# A nanobody against Cro protein

The target, Cro protein: MSYGLEWQPQGVRNTLATNNIETVAELARFLGVGSSTVYDAFDRNWAGRATPTLIDAMCQKFGIPMSQIVVEPMTKARPKQIRARRAVTVV

The starting nanobody: QVQLVESGGGLVQAGGSLRLSCAASGSTSRMFQVGWYRQAPGKQRDFLAVIGSRGGTNYADSVKGRFTISRDNAKNTAYLQMNSLKVEDTAVYYCAARFDKWSSEQYWGQGTQVTVSS

Structure prediction before any mutation:
């Protein structure tokens, strides 16, 4: 189980590629943030926890939804459990 | 002064295909990045796909495998090939383009209606 948001690494790499961004300096410049803000994420090749500030900057500046770059923390899908069953229950 | 013009929308039966085009006019600048979005009535605009100046692509999960984005730089035009269309693909489809790597400013077309009937 993961606590907090995690990057979706392939989604991030696709986003950077479609924007011709290859370096920490380029990403920091495009986002308007300091290089230290993006360095660790870039260095780990987007394997790890996503920080709220960076998520916001990327979504806003690249014009993409969060789902393209972060693993959704939990699907809203309820388990469509068919085994709920017992004929009666009261509680 | 850049104008983006979408074309290729229309009525199509479920399971069918359509090809949308997005042409940039009124400018000599090549599109840096072009994306397709759609909006159904009462819903938020959804990202579908984007293509960069070097041909890299990215797709929303909901359309992967059914939609293909491409571009023709000589014509300054982008395309969205939509296959295996479903009723839930019914929406107004918009293209949006950026013309500069270092600006996030997008220019939007007026939209083209796609209606998928069952």
């Amino acid at each position: 189980m993961s606590y907090g948001l995690e990057w979706q690494p392939q989604g991030v790499r696709n986003t950077l590629a479609t924007n011709n961004i290859e370096t920490v300096a380029e990403l920091a410049r495009f986002l308007g943030v300091g290089s230290s803000t993006v360095y660790d994420a870039f260095d780990r090749n987007w394997a790890g926890r996503a920080t709220p500030t960076l998520i916001d900057a990327m979504c806003q500046k690249f014009g993409i939804p969060m789902s393209q770059i972060v693993v959704e923390p939990m699907t809203k899908a309820r388990p469509k459990q068919i085994r709920a069953r017992r004929a009666v229950t009261v509680v | 002064q850049v104008q983006l013009v979408e074309s290729g929308g229309g009525l199509v039966q479920a399971g069918g295909s359509l090809r949308l085009s997005c042409a940039a006019s009124g400018s000599t600048s090549r599109m840096f990045q072009v994306g397709w979005y759609r909006q159904a009535p009462g819903k938020q605009r959804d990202f579908l796909a984007v293509i960069g100046s070097r041909g890299g692509t990215n797709y929303a999960d909901s359309v992967k495998g059914r939609f293909t984005i491409s571009r023709d730089n000589a014509k300054n035009t982008a395309y969205l090939q939509m296959n295996s269309l479903k009723v839930e693909d019914t929406a107004v489809y918009y293209c949006a383009a950026r013309f500069d790597k270092w600006s996030s400013e997008q220019y939007w077309g007026q939209g083209t209606q796609v209606t998928v009937s069952s």

The site includes target Asn14, Thr18, Asn19, Glu26, Arg29, Phe30, Lys61 and Gln68 in helices, and Asn20, Glu22 and Gly63 to Pro65 in loops. Residues are numbered sequentially along each chain, not by an antibody scheme.

All structures, and all gains or losses in binding, are computed rather than measured. Each round mutates the baseline, the best design so far, and only an improvement is carried forward.

## The binder's CDR2 and CDR3

Suppose aspartate stands in place of Asn58, in CDR2. Would predicted binding be poorer?

No, better. Asn58 only rests against target Asn14, whereas aspartate keeps that contact and hydrogen-bonds to Asn14 and Gln68. A carboxylate is a good acceptor for their amide groups, which probably explains the gain. Asp58 joins the baseline.

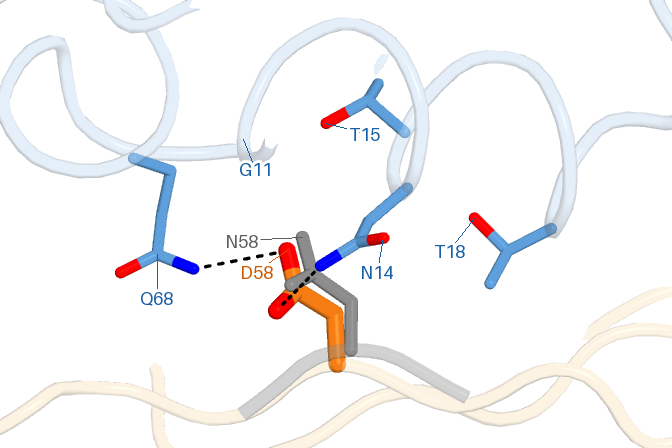
Aspartate (orange) in place of Asn58 (gray), with target residues in blue, including Asn14 and Gln68. Here and below, any dashes link polar atoms that lie close in one sampled model; the text goes by what most predictions agree on, which may be fewer bonds.

With tyrosine in place of Trp102, in CDR3, does predicted binding go down?

No, it stays about level. Both side chains lie against target Glu26, Arg29 and Phe30, so a smaller aromatic seems to serve. The baseline keeps tryptophan.

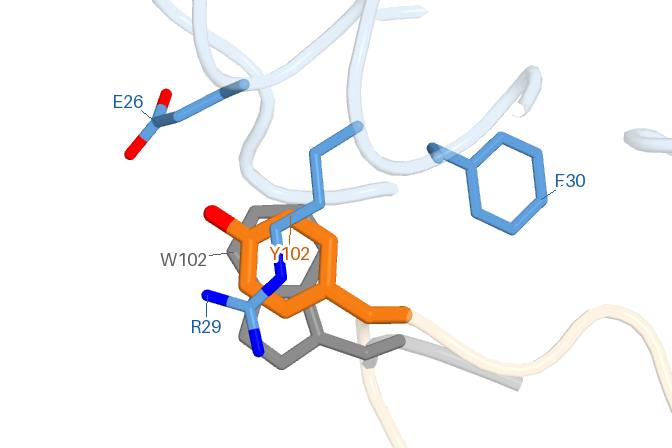
Tyrosine in place of Trp102, with target Glu26, Arg29 and Phe30.

Up, down or flat: where does predicted binding go with tryptophan in place of CDR2's Tyr59 and arginine in place of CDR3's Ser104?

Far down. Position 59 loses its backbone hydrogen bond to target Gln68. Arg104 stays against target Lys61 and bonds to the Gln60 backbone, but leaves Phe30. The binder shifts, and its framework residues Tyr37 and Phe47 lose hold of target Gly63, Ile64 and Pro65. Either mutation could be responsible.

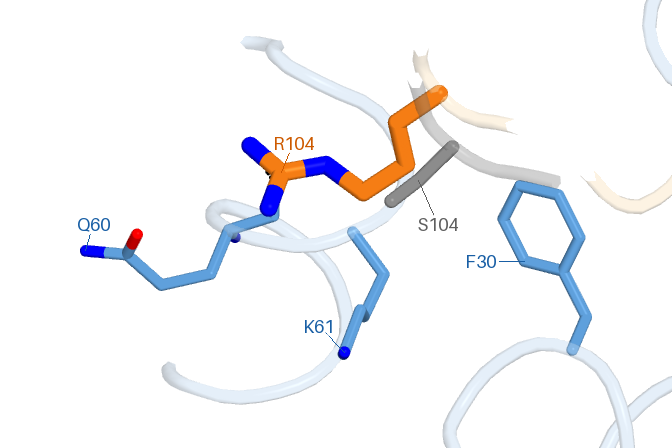
Arginine in place of Ser104, with target Phe30, Gln60 and Lys61.

## Target Thr18 and the wider site

Is leucine in place of Gly52, in CDR2, likely to hurt the interaction?

Yes, the predicted loss is large. Glycine just grazes target Thr18, and with leucine no reliable bound arrangement emerges. There may be no room for a side chain, or the loop may need glycine's flexibility.

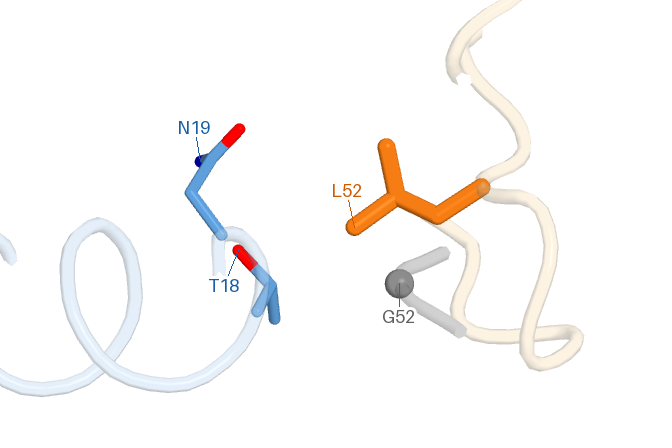
Leucine in place of Gly52, with target Thr18 and Asn19.

Where does a variant with threonine in place of both CDR2's Val50 and Ser104 land relative to the baseline?

Below it in predicted binding. Valine sits against target Thr18, which the more polar threonine hardly reaches. Thr104 keeps serine's contacts with target Phe30 and Lys61, and binder Gln33 gains a hydrogen bond to Thr18. Looser packing at 50 is a plausible cause, but neither mutation is tested alone.

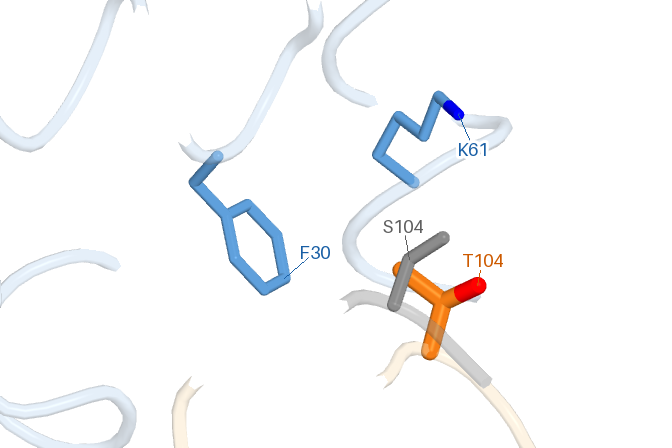
Threonine in place of Ser104, with target Phe30 and Lys61.

Is it bad news to put tyrosine in place of CDR1's Phe32 and leucine in place of Asp58?

Yes, predicted binding suffers. Tyr32 trades packing against target Asn19 and Asn20 for hydrogen bonds to the Asn19 backbone and to Asn20. Leu58 touches target Asn14 and Thr15 but cannot make aspartate's hydrogen bonds, and binder Val50 comes away from Thr18. The blame cannot be divided between the mutations.

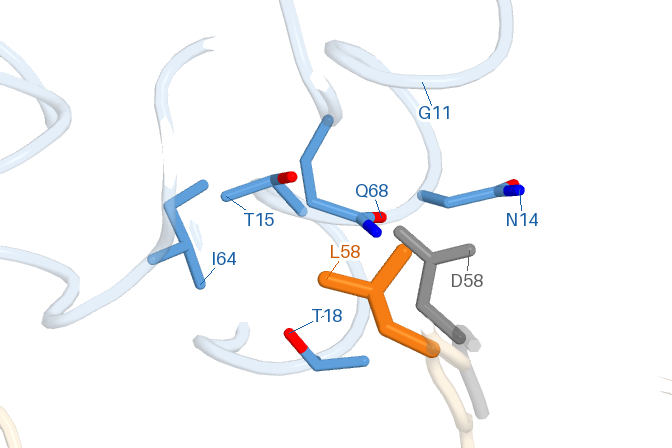
Leucine in place of Asp58, with target residues including Asn14, Thr15 and Gln68.

Suppose lysine stands in place of CDR2's Thr57 and isoleucine in place of Trp102. Would the modelled binder be poorer?

Yes, much poorer, with no dependable placement on the target. Thr57 only brushes target Thr18, while Trp102 covers Glu26, Arg29 and Phe30. Since tyrosine is tolerated at 102, losing the flat ring may matter, though the lysine could also be at fault.

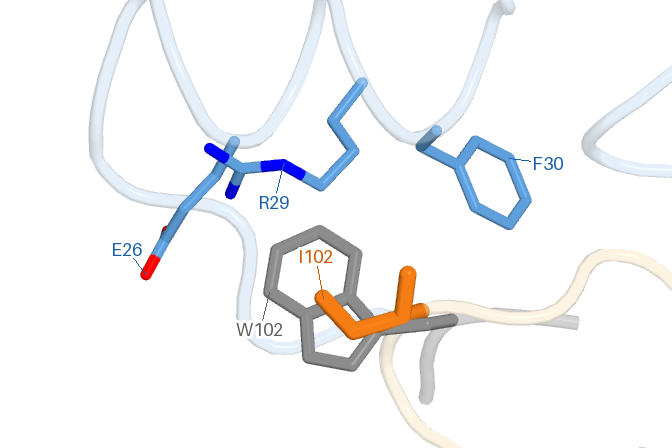
Isoleucine in place of Trp102, with target Glu26, Arg29 and Phe30.

## The binder's CDR1

With asparagine in place of Phe32 and serine in place of Gln33, does predicted binding go down?

Yes, steeply, and the complex cannot be modelled with confidence. In the baseline, Phe32 lies against target Asn19 and Asn20, while Gln33 hydrogen-bonds to Asn19 and the Thr18 backbone. The shorter replacements may fall short of these partners, though their effects are not separated.

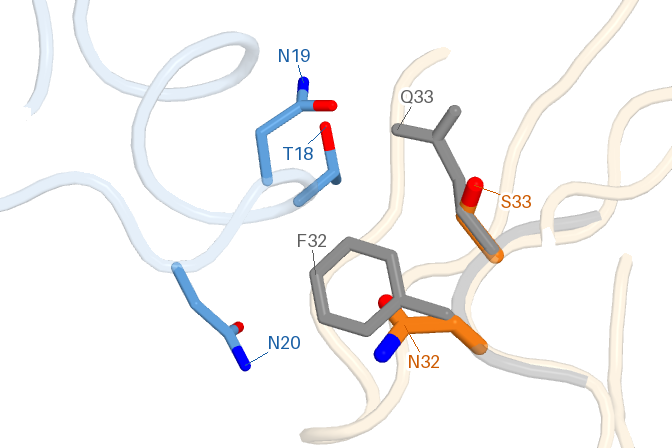
Asparagine in place of Phe32 and serine in place of Gln33, laid onto the earlier design's pose, with target Thr18, Asn19 and Asn20.

Up, down or flat: how does aspartate in place of Phe32 affect predicted binding?

Sharply down. Aspartate makes no lasting target contact, and binder Ser104 also loses touch with target Phe30. Although target Asn19 and Asn20 are polar, they seem to suit a broad ring better than a small charged group.

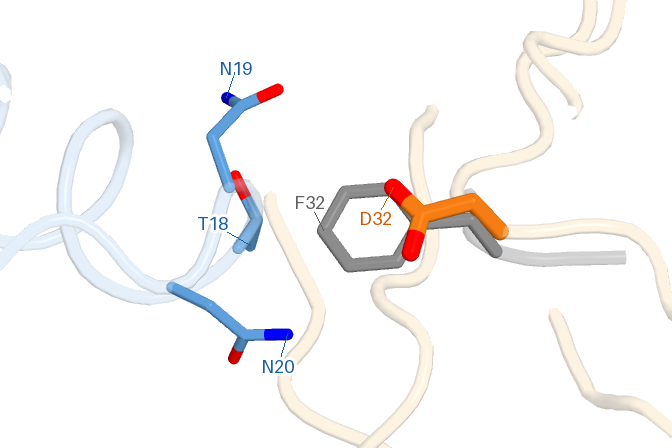
Aspartate in place of Phe32, with target Thr18, Asn19 and Asn20.

Is methionine in place of Phe32 likely to hurt the interaction?

Yes, badly, according to the prediction. The model finds no convincing way to seat the binder. Methionine is hydrophobic but flexible, so the ring's flat, rigid shape may be what matters against target Asn19 and Asn20.

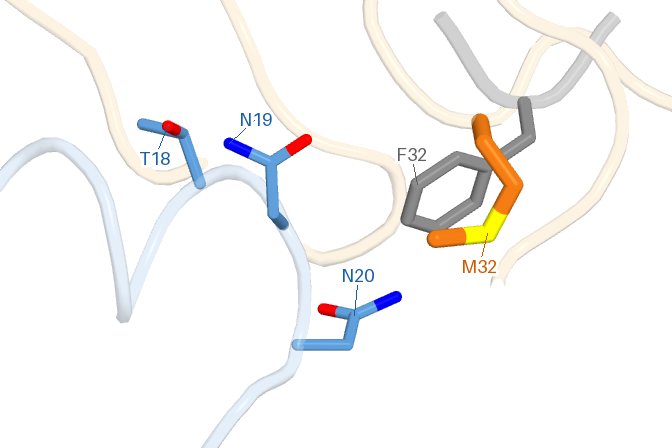
Methionine in place of Phe32, with target Thr18, Asn19 and Asn20.

## The binder's CDR2

Where does arginine in place of Asp58 land relative to the baseline?

Far below it in predicted binding. Arginine still touches target Asn14 and hydrogen-bonds to Gln68, but the bond to Asn14 disappears. Binder Tyr37 loses its bond to the target Gly63 backbone, and Phe47 leaves Ile64 and Pro65. The long, positive side chain may push the framework away.

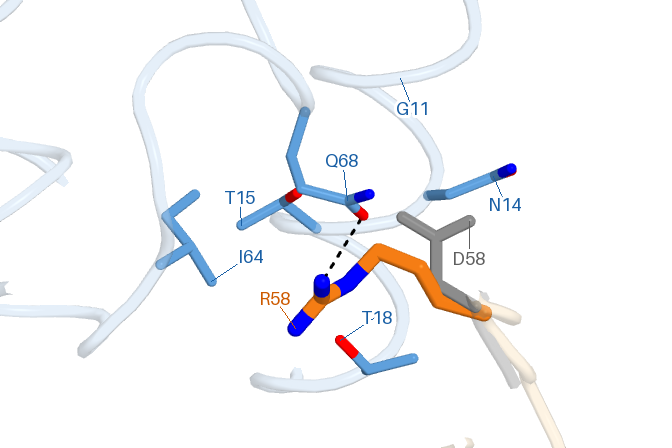
Arginine in place of Asp58, with target residues including Asn14, Ile64 and Gln68.

Is it bad news to put proline in place of Gly52 and tyrosine in place of Asp58?

Yes, predicted binding suffers greatly, and no trustworthy complex emerges. Proline restricts the backbone beside target Thr18, while tyrosine removes the carboxylate that bonds to Asn14 and Gln68. This round alone cannot separate their effects.

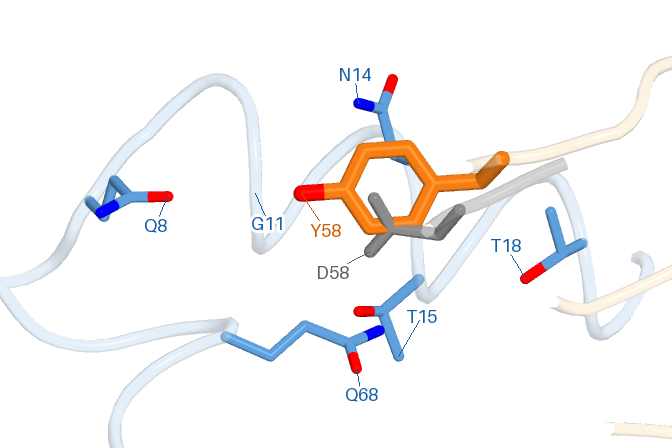
Tyrosine in place of Asp58, with target residues including Asn14, Thr18 and Gln68.

Suppose tyrosine in place of Asp58 is the only mutation. Would predicted binding be poorer?

Yes, far poorer. The ring leans on target Asn14 and Gln68 without hydrogen-bonding to them. Binder Tyr59 loses its backbone bond to Gln68, and Phe47 leaves target Ile64, which suggests crowding. The binder can still be placed, however, so proline probably added trouble in the previous round.

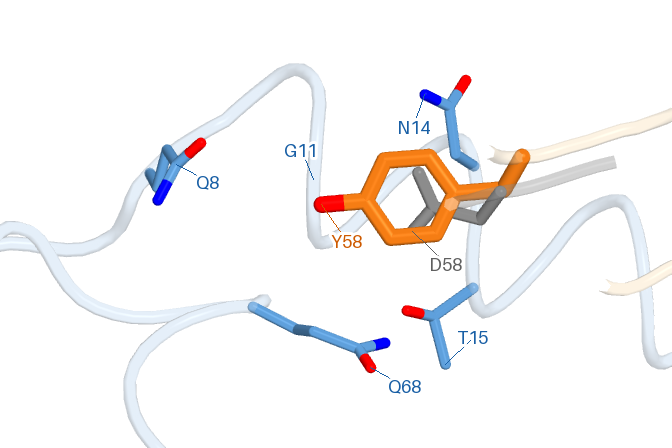
Tyrosine in place of Asp58, with target residues including Asn14, Thr15 and Gln68.

## Around target Phe30 and Lys61

With alanine in place of Ser104 and arginine in place of Gln106, both in CDR3, does predicted binding go down?

No, it goes up. Alanine keeps the contacts with target Phe30 and Lys61. Gln106 has no stable partner, whereas arginine hydrogen-bonds to the backbone of target Lys61 and Phe62. Carbonyls exposed at a helix end suit a positive donor, so this may explain the gain, although neither mutation is isolated. Both join the baseline.

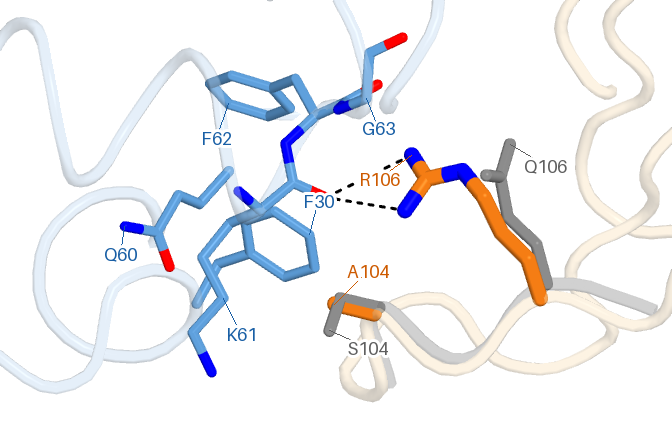
Alanine in place of Ser104 and arginine in place of Gln106, with target residues including Phe30, Lys61 and Phe62.

Up, down or flat: where does predicted binding go with lysine in place of Gln33 and phenylalanine in place of Ala104?

Far down, with no credible binding geometry. Glutamine's amide, which bonds to target Thr18 and Asn19, can both donate and accept, whereas lysine only donates. Phenylalanine also adds bulk beside target Phe30 and Lys61.

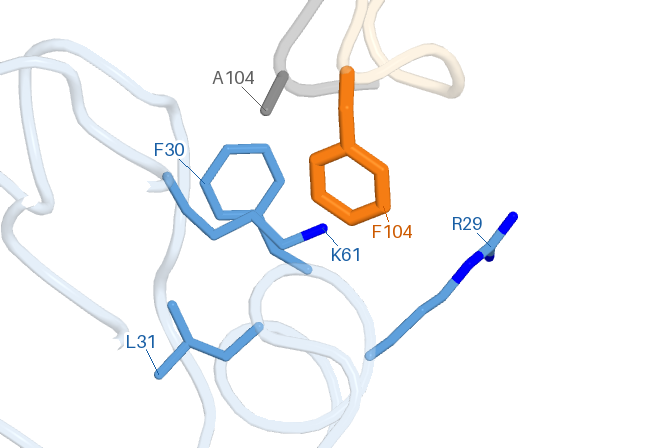
Phenylalanine in place of Ala104, laid onto the earlier design's pose, with target residues including Phe30 and Lys61.

Is phenylalanine in place of Ala104, by itself, likely to hurt the interaction?

Yes, it is predicted to hurt. It touches target Phe30 and Lys61 just as alanine does, so the contacts do not explain the loss. The drop is smaller than in the previous round, suggesting that Lys33 did harm of its own.

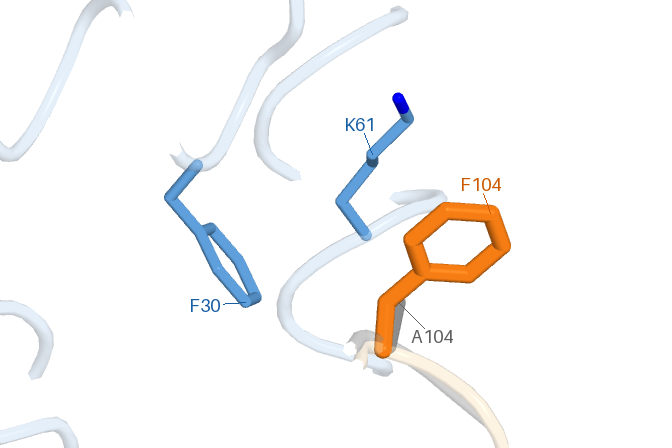
Phenylalanine in place of Ala104, with target Phe30 and Lys61.

## What this target wants

The best design carries Asp58, Ala104 and Arg106. It is predicted to bind far better than the start, with a confidently modelled interface.

Its sequence: QVQLVESGGGLVQAGGSLRLSCAASGSTSRMFQVGWYRQAPGKQRDFLAVIGSRGGTDYADSVKGRFTISRDNAKNTAYLQMNSLKVEDTAVYYCAARFDKWSAERYWGQGTQVTVSS

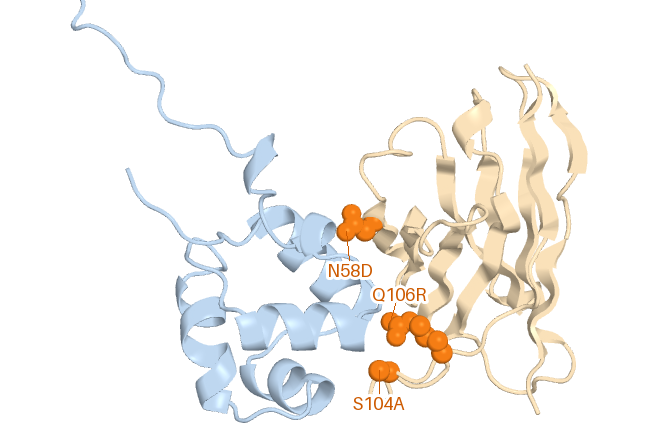
The final complex, with the target pale blue, the binder pale orange and the side chains that differ from the start as orange spheres.

The predictions favor a compact hydrogen-bond acceptor, aspartate, at binder position 58 facing target Asn14 and Gln68. They favor phenylalanine at 32 against target Asn19 and Asn20, and an aromatic at 102 over Glu26, Arg29 and Phe30. Near target Lys61, they favor a small residue at 104 paired with arginine at 106. Around target Thr18, they favor keeping Gly52 and, less certainly, Gln33 and Val50.

Binder Arg54 and Lys101 form salt bridges with target Glu22 and Glu26, Ser53 bonds to Asn20, and Arg98 bonds to Asn19, but none of these is varied.

The predictions argue against bulk at binder positions 52, 58 and 104, and against losing the ring at 32. They also favor preserving the hold of binder Tyr37, Phe47 and Tyr59 on the target stretch from Gly63 to Gln68, which loosens in several of the largest setbacks.